Q: A lone tryptophan sits in the helical site on this target, a bacterial Rrf2 family transcriptional regulator.

The target sequence is: MMTISTRGRYATRIVVLLASELGQGPMTKYQIADAEAISAAYVQQLMMALRLAGLVKSHRGREGGFSLNRPPETITVAEILQAVEGDIMPAPCRSPGHCERAAACPTRPVWEKAAQLLDDLFSSTVITDLAGSPSAESRLRPPTESDRS

The starting 75-residue minibinder is: DEEIKELEEEKENAKFIIAIIERTIDYLERRIKSASKSERKELKKRIKMLKKLLKIMKEVLKIIEKALKEIKKNS

Predicted structure:
Amino acid sequence: MMTISTRGRYATRIVVLLASELGQGPMTKYQIADAEAISAAYVQQLMMALRLAGLVKSHRGREGGFSLNRPPETITVAEILQAVEGDIMPAPCRSPGHCERAAACPTRPVWEKAAQLLDDLFSSTVITDLAGSPSAESRLRPPTESDRS
Amino acid sequence: DEEIKELEEEKENAKFIIAIIERTIDYLERRIKSASKSERKELKKRIKMLKKLLKIMKEVLKIIEKALKEIKKNS
Repeated sequence: MMTISTRGRYATRIVVLLASELGQGPMTKYQIADAEAISAAYVQQLMMALRLAGLVKSHRGREGGFSLNRPPETITVAEILQAVEGDIMPAPCRSPGHCERAAACPTRPVWEKAAQLLDDLFSSTVITDLAGSPSAESRLRPPTESDRS
Repeated sequence: DEEIKELEEEKENAKFIIAIIERTIDYLERRIKSASKSERKELKKRIKMLKKLLKIMKEVLKIIEKALKEIKKNS
């Protein structure tokens, strides 16, 4: 089962954004950062991972920035998640460290029930499906980002 | 604390998945209107499966919100 983190969510939103702006030229990291409410430094980190995976390409010069390297109908959510999640592959309810919360993890049974369906969802959802949706109620936009303790 | 932060992250993951499912269902329901008879059957099967997953993910979200409420009430 693929894991999801802030990196995976942000990377997916960025790829959807690039697909939505297809034909309008590359987007700079600053344009992406502004559109998705993500720091430019974090956008740069994600774009490096996405570029290494062959999902985006960079453009040099004054008109430089980032664009998709493949047609959006060929890019799956699974590919994006794999590109940015690195070596960590735990289920969503598994945190770094040990599983002291396993007995007190009320969502783990439900996540396990969903596991195959989630793998199927991410492997079969192409970016075209997400970028073309007009639903105002669907949110890939950032939630309130609370890094405060 | 650490437990709250982990649950908040799990909550954001569930909301993200729900958004993907809802956008995909919306897209597929629009495609059905112009689909051939055989395409419509396949699209309806996919929508049925996605609605099953959507229900599961909404259950996850409800469990997380309950857990967060209990932790914050007791802290």

How do they meet?

A: All structures and binding effects here are computed predictions, not measurements. The binder's first helix sets E10 and I17 against that tryptophan, W111, and F16 against target R9 and T12. Its second helix lays L53, M57 and V60 along target V110, W111, L117, L118 and L121.

Q: With that as the baseline, what does E9W/E10H do to the binder?

A: The modelled interaction gets weaker. Binder E9 normally hydrogen-bonds to target T6 and pairs with R9, while E10 hydrogen-bonds to target T107 and W111. The rings may substitute poorly for these acids, but the variant cannot be placed reliably.

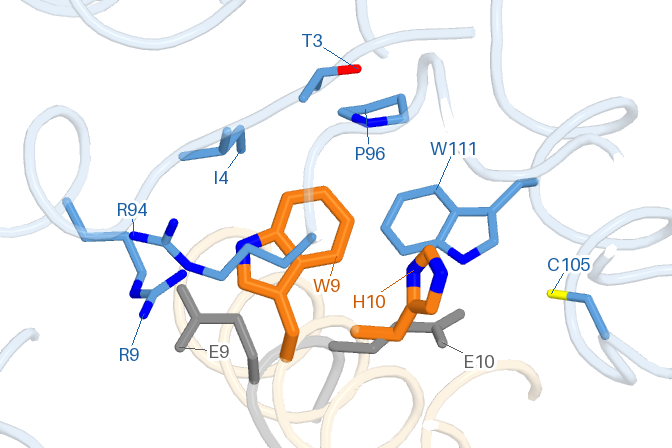
E9W/E10H near target R9 and W111, with old side chains gray, new ones orange and target residues blue. Throughout, dashed lines are the polar contacts of just the one model drawn; the discussion ignores those that don't recur across predictions.

Q: What about E10D/E22D?

A: Predicted binding is about unchanged. The shorter D10 loses both hydrogen bonds and only grazes target T107, and position 22 has no stable contact either way. Binder L7 now meets target P106, which may compensate.

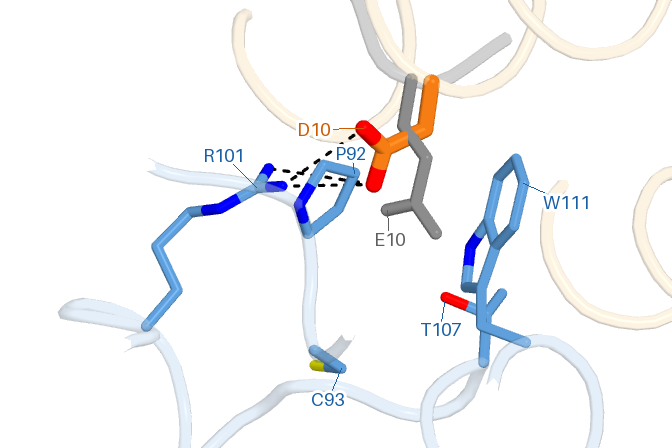
E10D beside target T107 and W111.

Q: And F16Q/M49R?

A: This variant is predicted to bind far worse. Binder F16 rests on target R9 and T12, and M49 on target L117. Polar replacements plausibly spoil that packing, though no dependable arrangement emerges to confirm it.

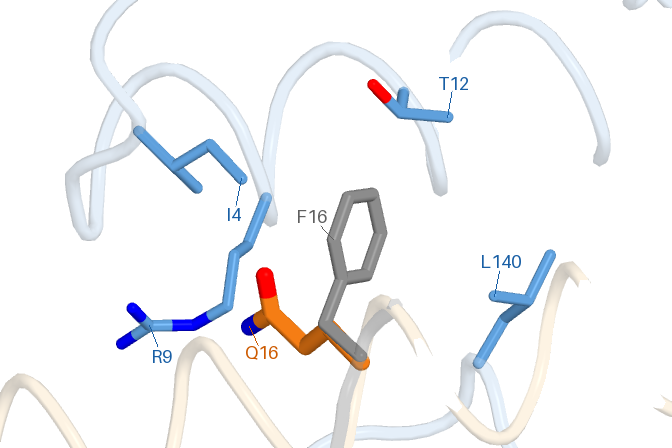
F16Q overlaid on the earlier design's pose, near target R9 and T12.

Q: How does N13G/I20L fare?

A: The modelled interaction holds roughly level. Glycine gives up hydrogen bonds to target I4 and R9, while position 20 trades target L121 for V77, F122 and L130. A loss and a gain may cancel.

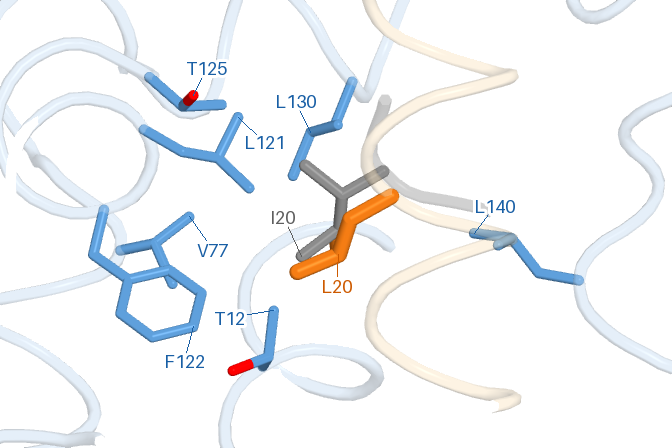
I20L among target V77, L121, F122 and L130.

Q: What happens with I20V/R23D?

A: It is predicted to bind better and becomes the baseline. In the first helix, V20 keeps target L121 and adds L140. Where R23 lay against target L130 and L140, D23 keeps L130, hydrogen-bonds to S138 and forms a salt bridge with R139. Binder E22 also engages that arginine. Reversing the charge probably suits this positive loop, though neither replacement is tested alone.

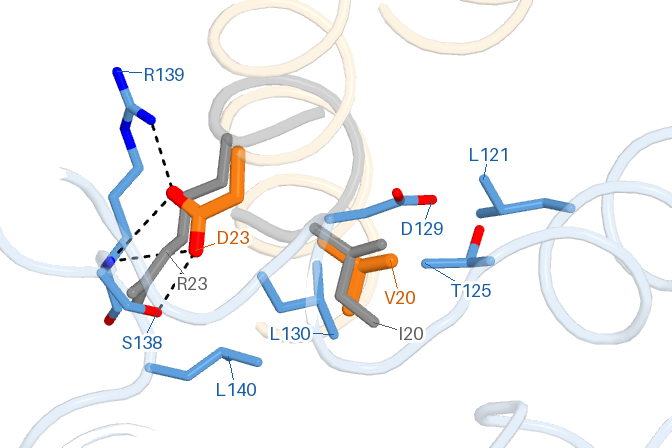
I20V/R23D with target L121, S138, R139 and L140.

Q: In the second helix, what does R46F/V60I do?

A: Predicted binding weakens. Binder R46 hydrogen-bonds to the backbone of target S124 and pairs with D129, whereas phenylalanine merely brushes S124. I60 keeps target V110 and W111 and adds T107, so the lost polar links look the likelier cause.

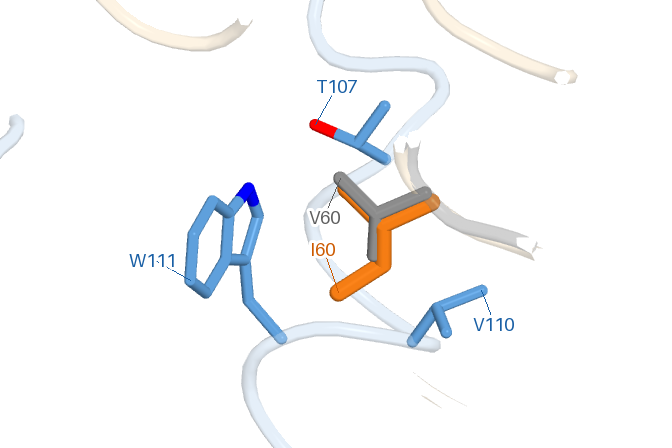
V60I against target T107, V110 and W111.

Q: And E12V/R30K?

A: The modelled interaction gets weaker. V12 sits more firmly on target R9 than the glutamate does, and K30 swaps a faint touch on target S133 for packing against P134. These contacts do not explain the decline.

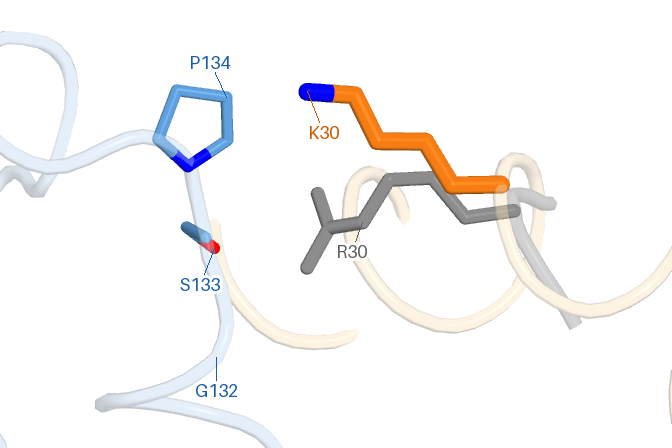
R30K near target S133 and P134.

Q: What comes of E3F/M57Q?

A: Far worse binding is predicted, with no trustworthy placement. Binder E3 hardly reaches target R101, but M57 lies against target W111. A polar amide beside that ring may be costly, although F3 could contribute.

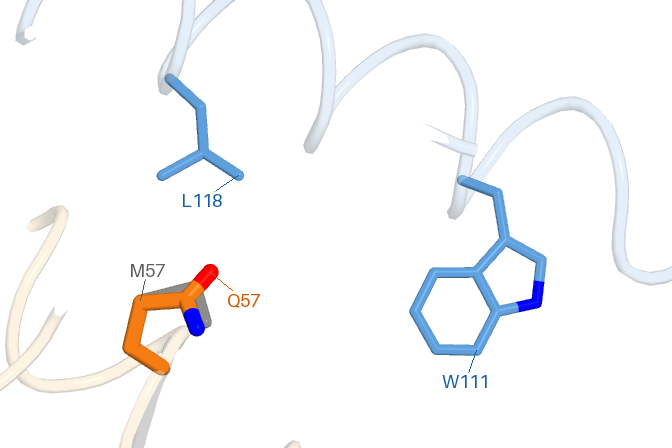
M57Q beside target W111 and L118.

Q: How about E12W/I63M?

A: The modelled interaction becomes much weaker. Binder E12 only skims target R9, while I63 leans on target P106 and T107. Tryptophan's bulk or methionine's flexibility might disturb the fit, but the new geometry is uncertain.

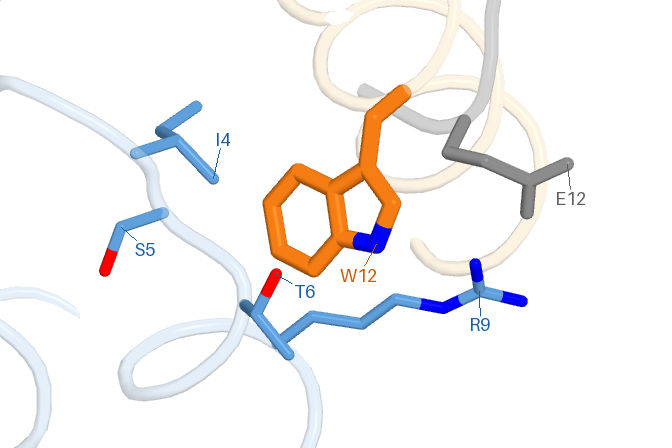
E12W near target T6 and R9.

Q: What does F16Y/I21L give?

A: It is predicted to bind far worse. Binder F16 fits against target R9, T12 and L140, and I21 against target L121. The new contacts are unresolved, but there may be little room for an added hydroxyl or different branching.

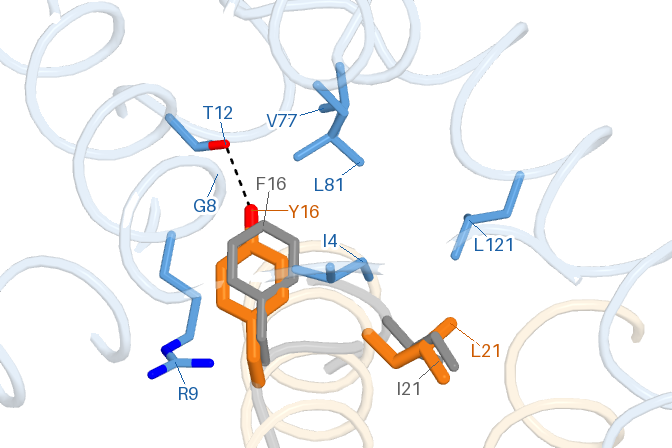
F16Y/I21L with target R9, T12 and L121.

Q: And E10F/D23F/I64V?

A: Predicted binding falls sharply, leaving no reliable pose. Phenylalanines cannot reproduce the hydrogen bonds from E10 to target T107 and W111, or the salt bridge from D23 to target R139. Valine also shortens a side chain touching target T107. Any of these could matter.

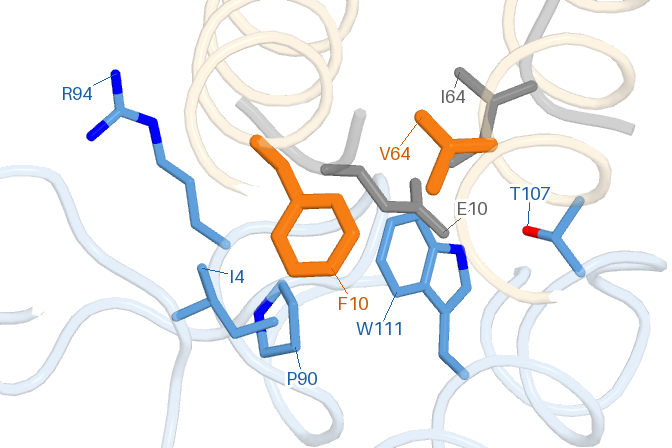
E10F and I64V near target T107 and W111.

Q: What is the result of E10S/N13Y?

A: The modelled interaction weakens. Serine may fall short of target T107 and W111, and tyrosine may crowd the spot where N13 meets target I4 and R9. The variant's placement is too uncertain to tell.

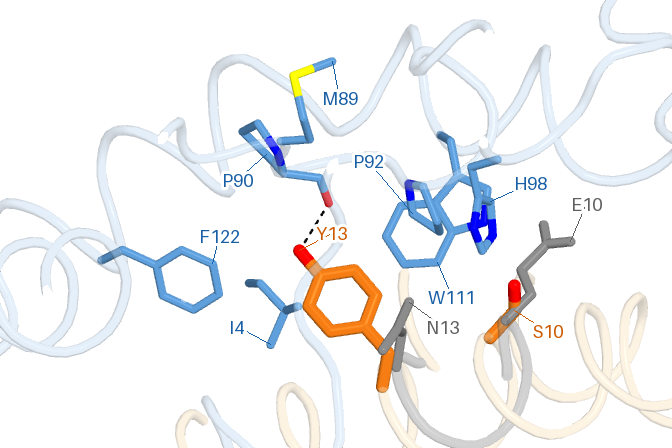
E10S/N13Y near target I4, W111 and F122.

Q: Where does D26V/I63L land?

A: It is predicted to bind worse. V26 loses the aspartate's salt bridge to target R139, and L63 only skims target P106 and T107, where isoleucine packs. Binder E22 also loses its backbone hydrogen bond to R139, so both ends of the interface appear to loosen.

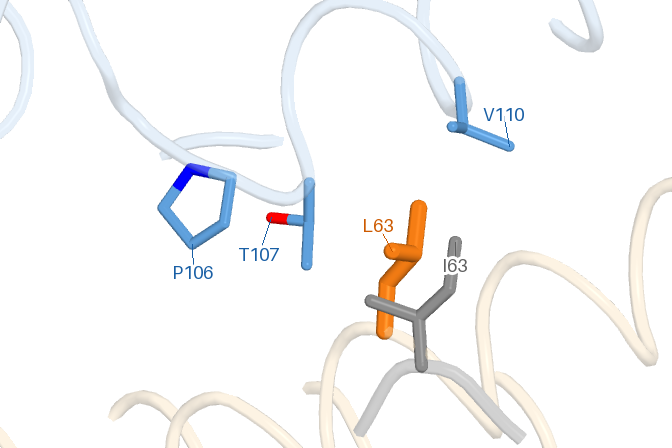
I63L beside target P106, T107 and V110.

Q: What about E10A/E12A?

A: The computed interaction is weaker. A10 loses the hydrogen bonds and packing with target T107 and W111, while position 12 remains marginal at target R9. That points to position 10, though the earlier D10 variant tolerates similar losses, perhaps because it keeps the charge.

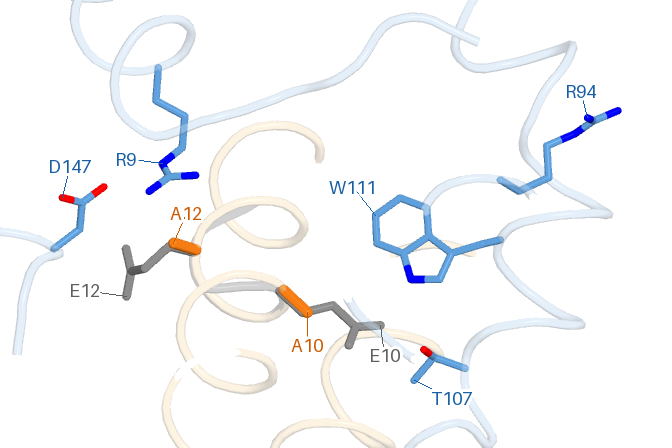
E10A/E12A with target R9, T107 and W111.

Q: And T24S/A67L?

A: The modelled interaction gets stronger, making this the baseline. S24, like the threonine, just brushes target T125, D129 and L130. In the second helix, L67 reaches target P106, where alanine has no lasting contact. That added nonpolar packing is a plausible reason, but it is not isolated.

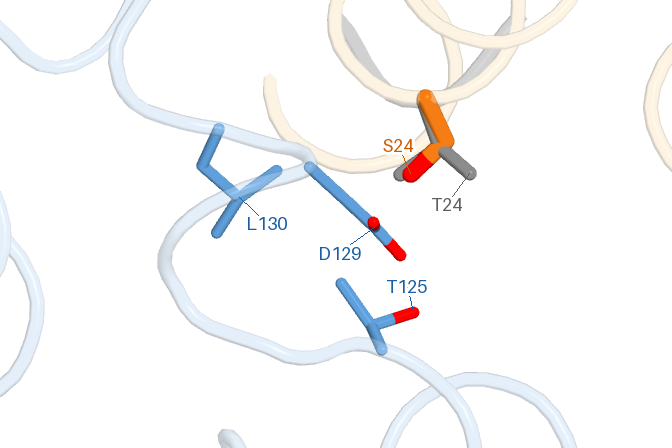
T24S near target T125, D129 and L130.

Q: How does E6F/K45R/M49F compare?

A: Predicted binding stays about the same, so the baseline stands. F6 and F49 turn glancing contacts into packing, on target R101 and on L117 and D120 respectively, while position 45 stays unengaged. Binder E9 loses a hydrogen bond to target T6, possibly offsetting the gains.

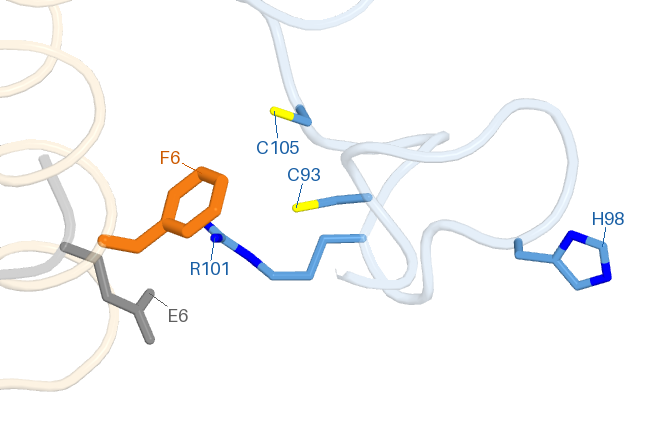
E6F near target H98 and R101.

Q: What does L53V/I56G do?

A: The modelled interaction gets far weaker. Binder L53 spans target A114, L117, L118 and L121, but valine holds only L117 and L118. Glycine loses isoleucine's contact with target K113 and may also destabilize the second helix.

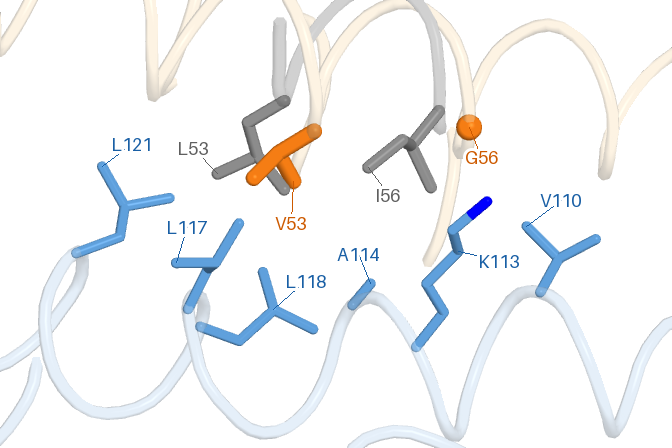
L53V/I56G facing target K113, A114, L117, L118 and L121.

Q: And I47L/M49F/I63L?

A: This variant is predicted to bind better and becomes the baseline. Position 47 has no stable target contact before or after. F49 covers target L117, D120 and L121, where methionine scarcely reaches L117, and position 63 shifts from target P106 and T107 to T107 and V110. Binder R46 gains a hydrogen bond to target T125. Broader packing may help, but M49F and I63L each appear earlier without a gain, so context probably matters.

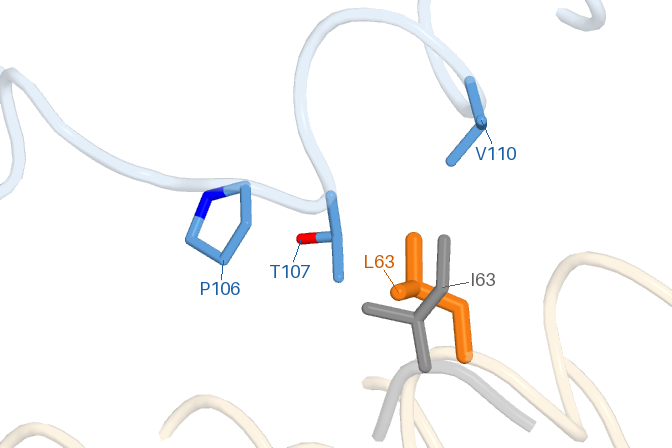
I63L with target P106, T107 and V110.

Q: Which design comes out best overall?

A: The one carrying I20V/R23D/T24S/I47L/M49F/I63L/A67L, which is predicted to bind far better than the start, with a confidently modelled interface.

Its sequence is: DEEIKELEEEKENAKFIIAVIEDSIDYLERRIKSASKSERKELKKRLKFLKKLLKIMKEVLKLIEKLLKEIKKNS

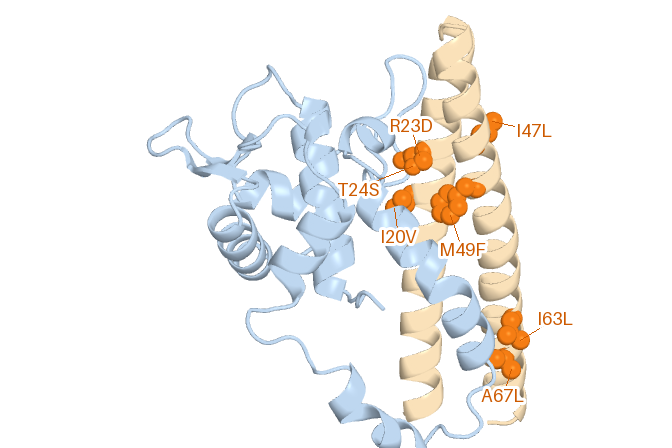
The whole final complex, with the target pale blue, the binder pale orange and side chains that differ from the start as orange spheres.

Q: What does this target want from a binder?

A: The predictions favor a nonpolar core across two helices. Binder F16 lies on target R9, T12 and L140, while I17, V20, I21, F49, L53, M57 and V60 cover the patch around target W111, L117, L118 and L121. Binder L63 and L67 extend it toward target T107 and P106.

Around that core, they favor acids at binder positions 22, 23 and 26 facing target R139, an acid at 10 near target T107 and W111, and arginine at 46 beside target S124 and T125. They disfavor variants that shrink L53 and I56 together, add polarity at 16 or 57, or remove the charges at 10, 23, 26 or 46. Because the replacements come in groups, each preference for a single position remains an inference.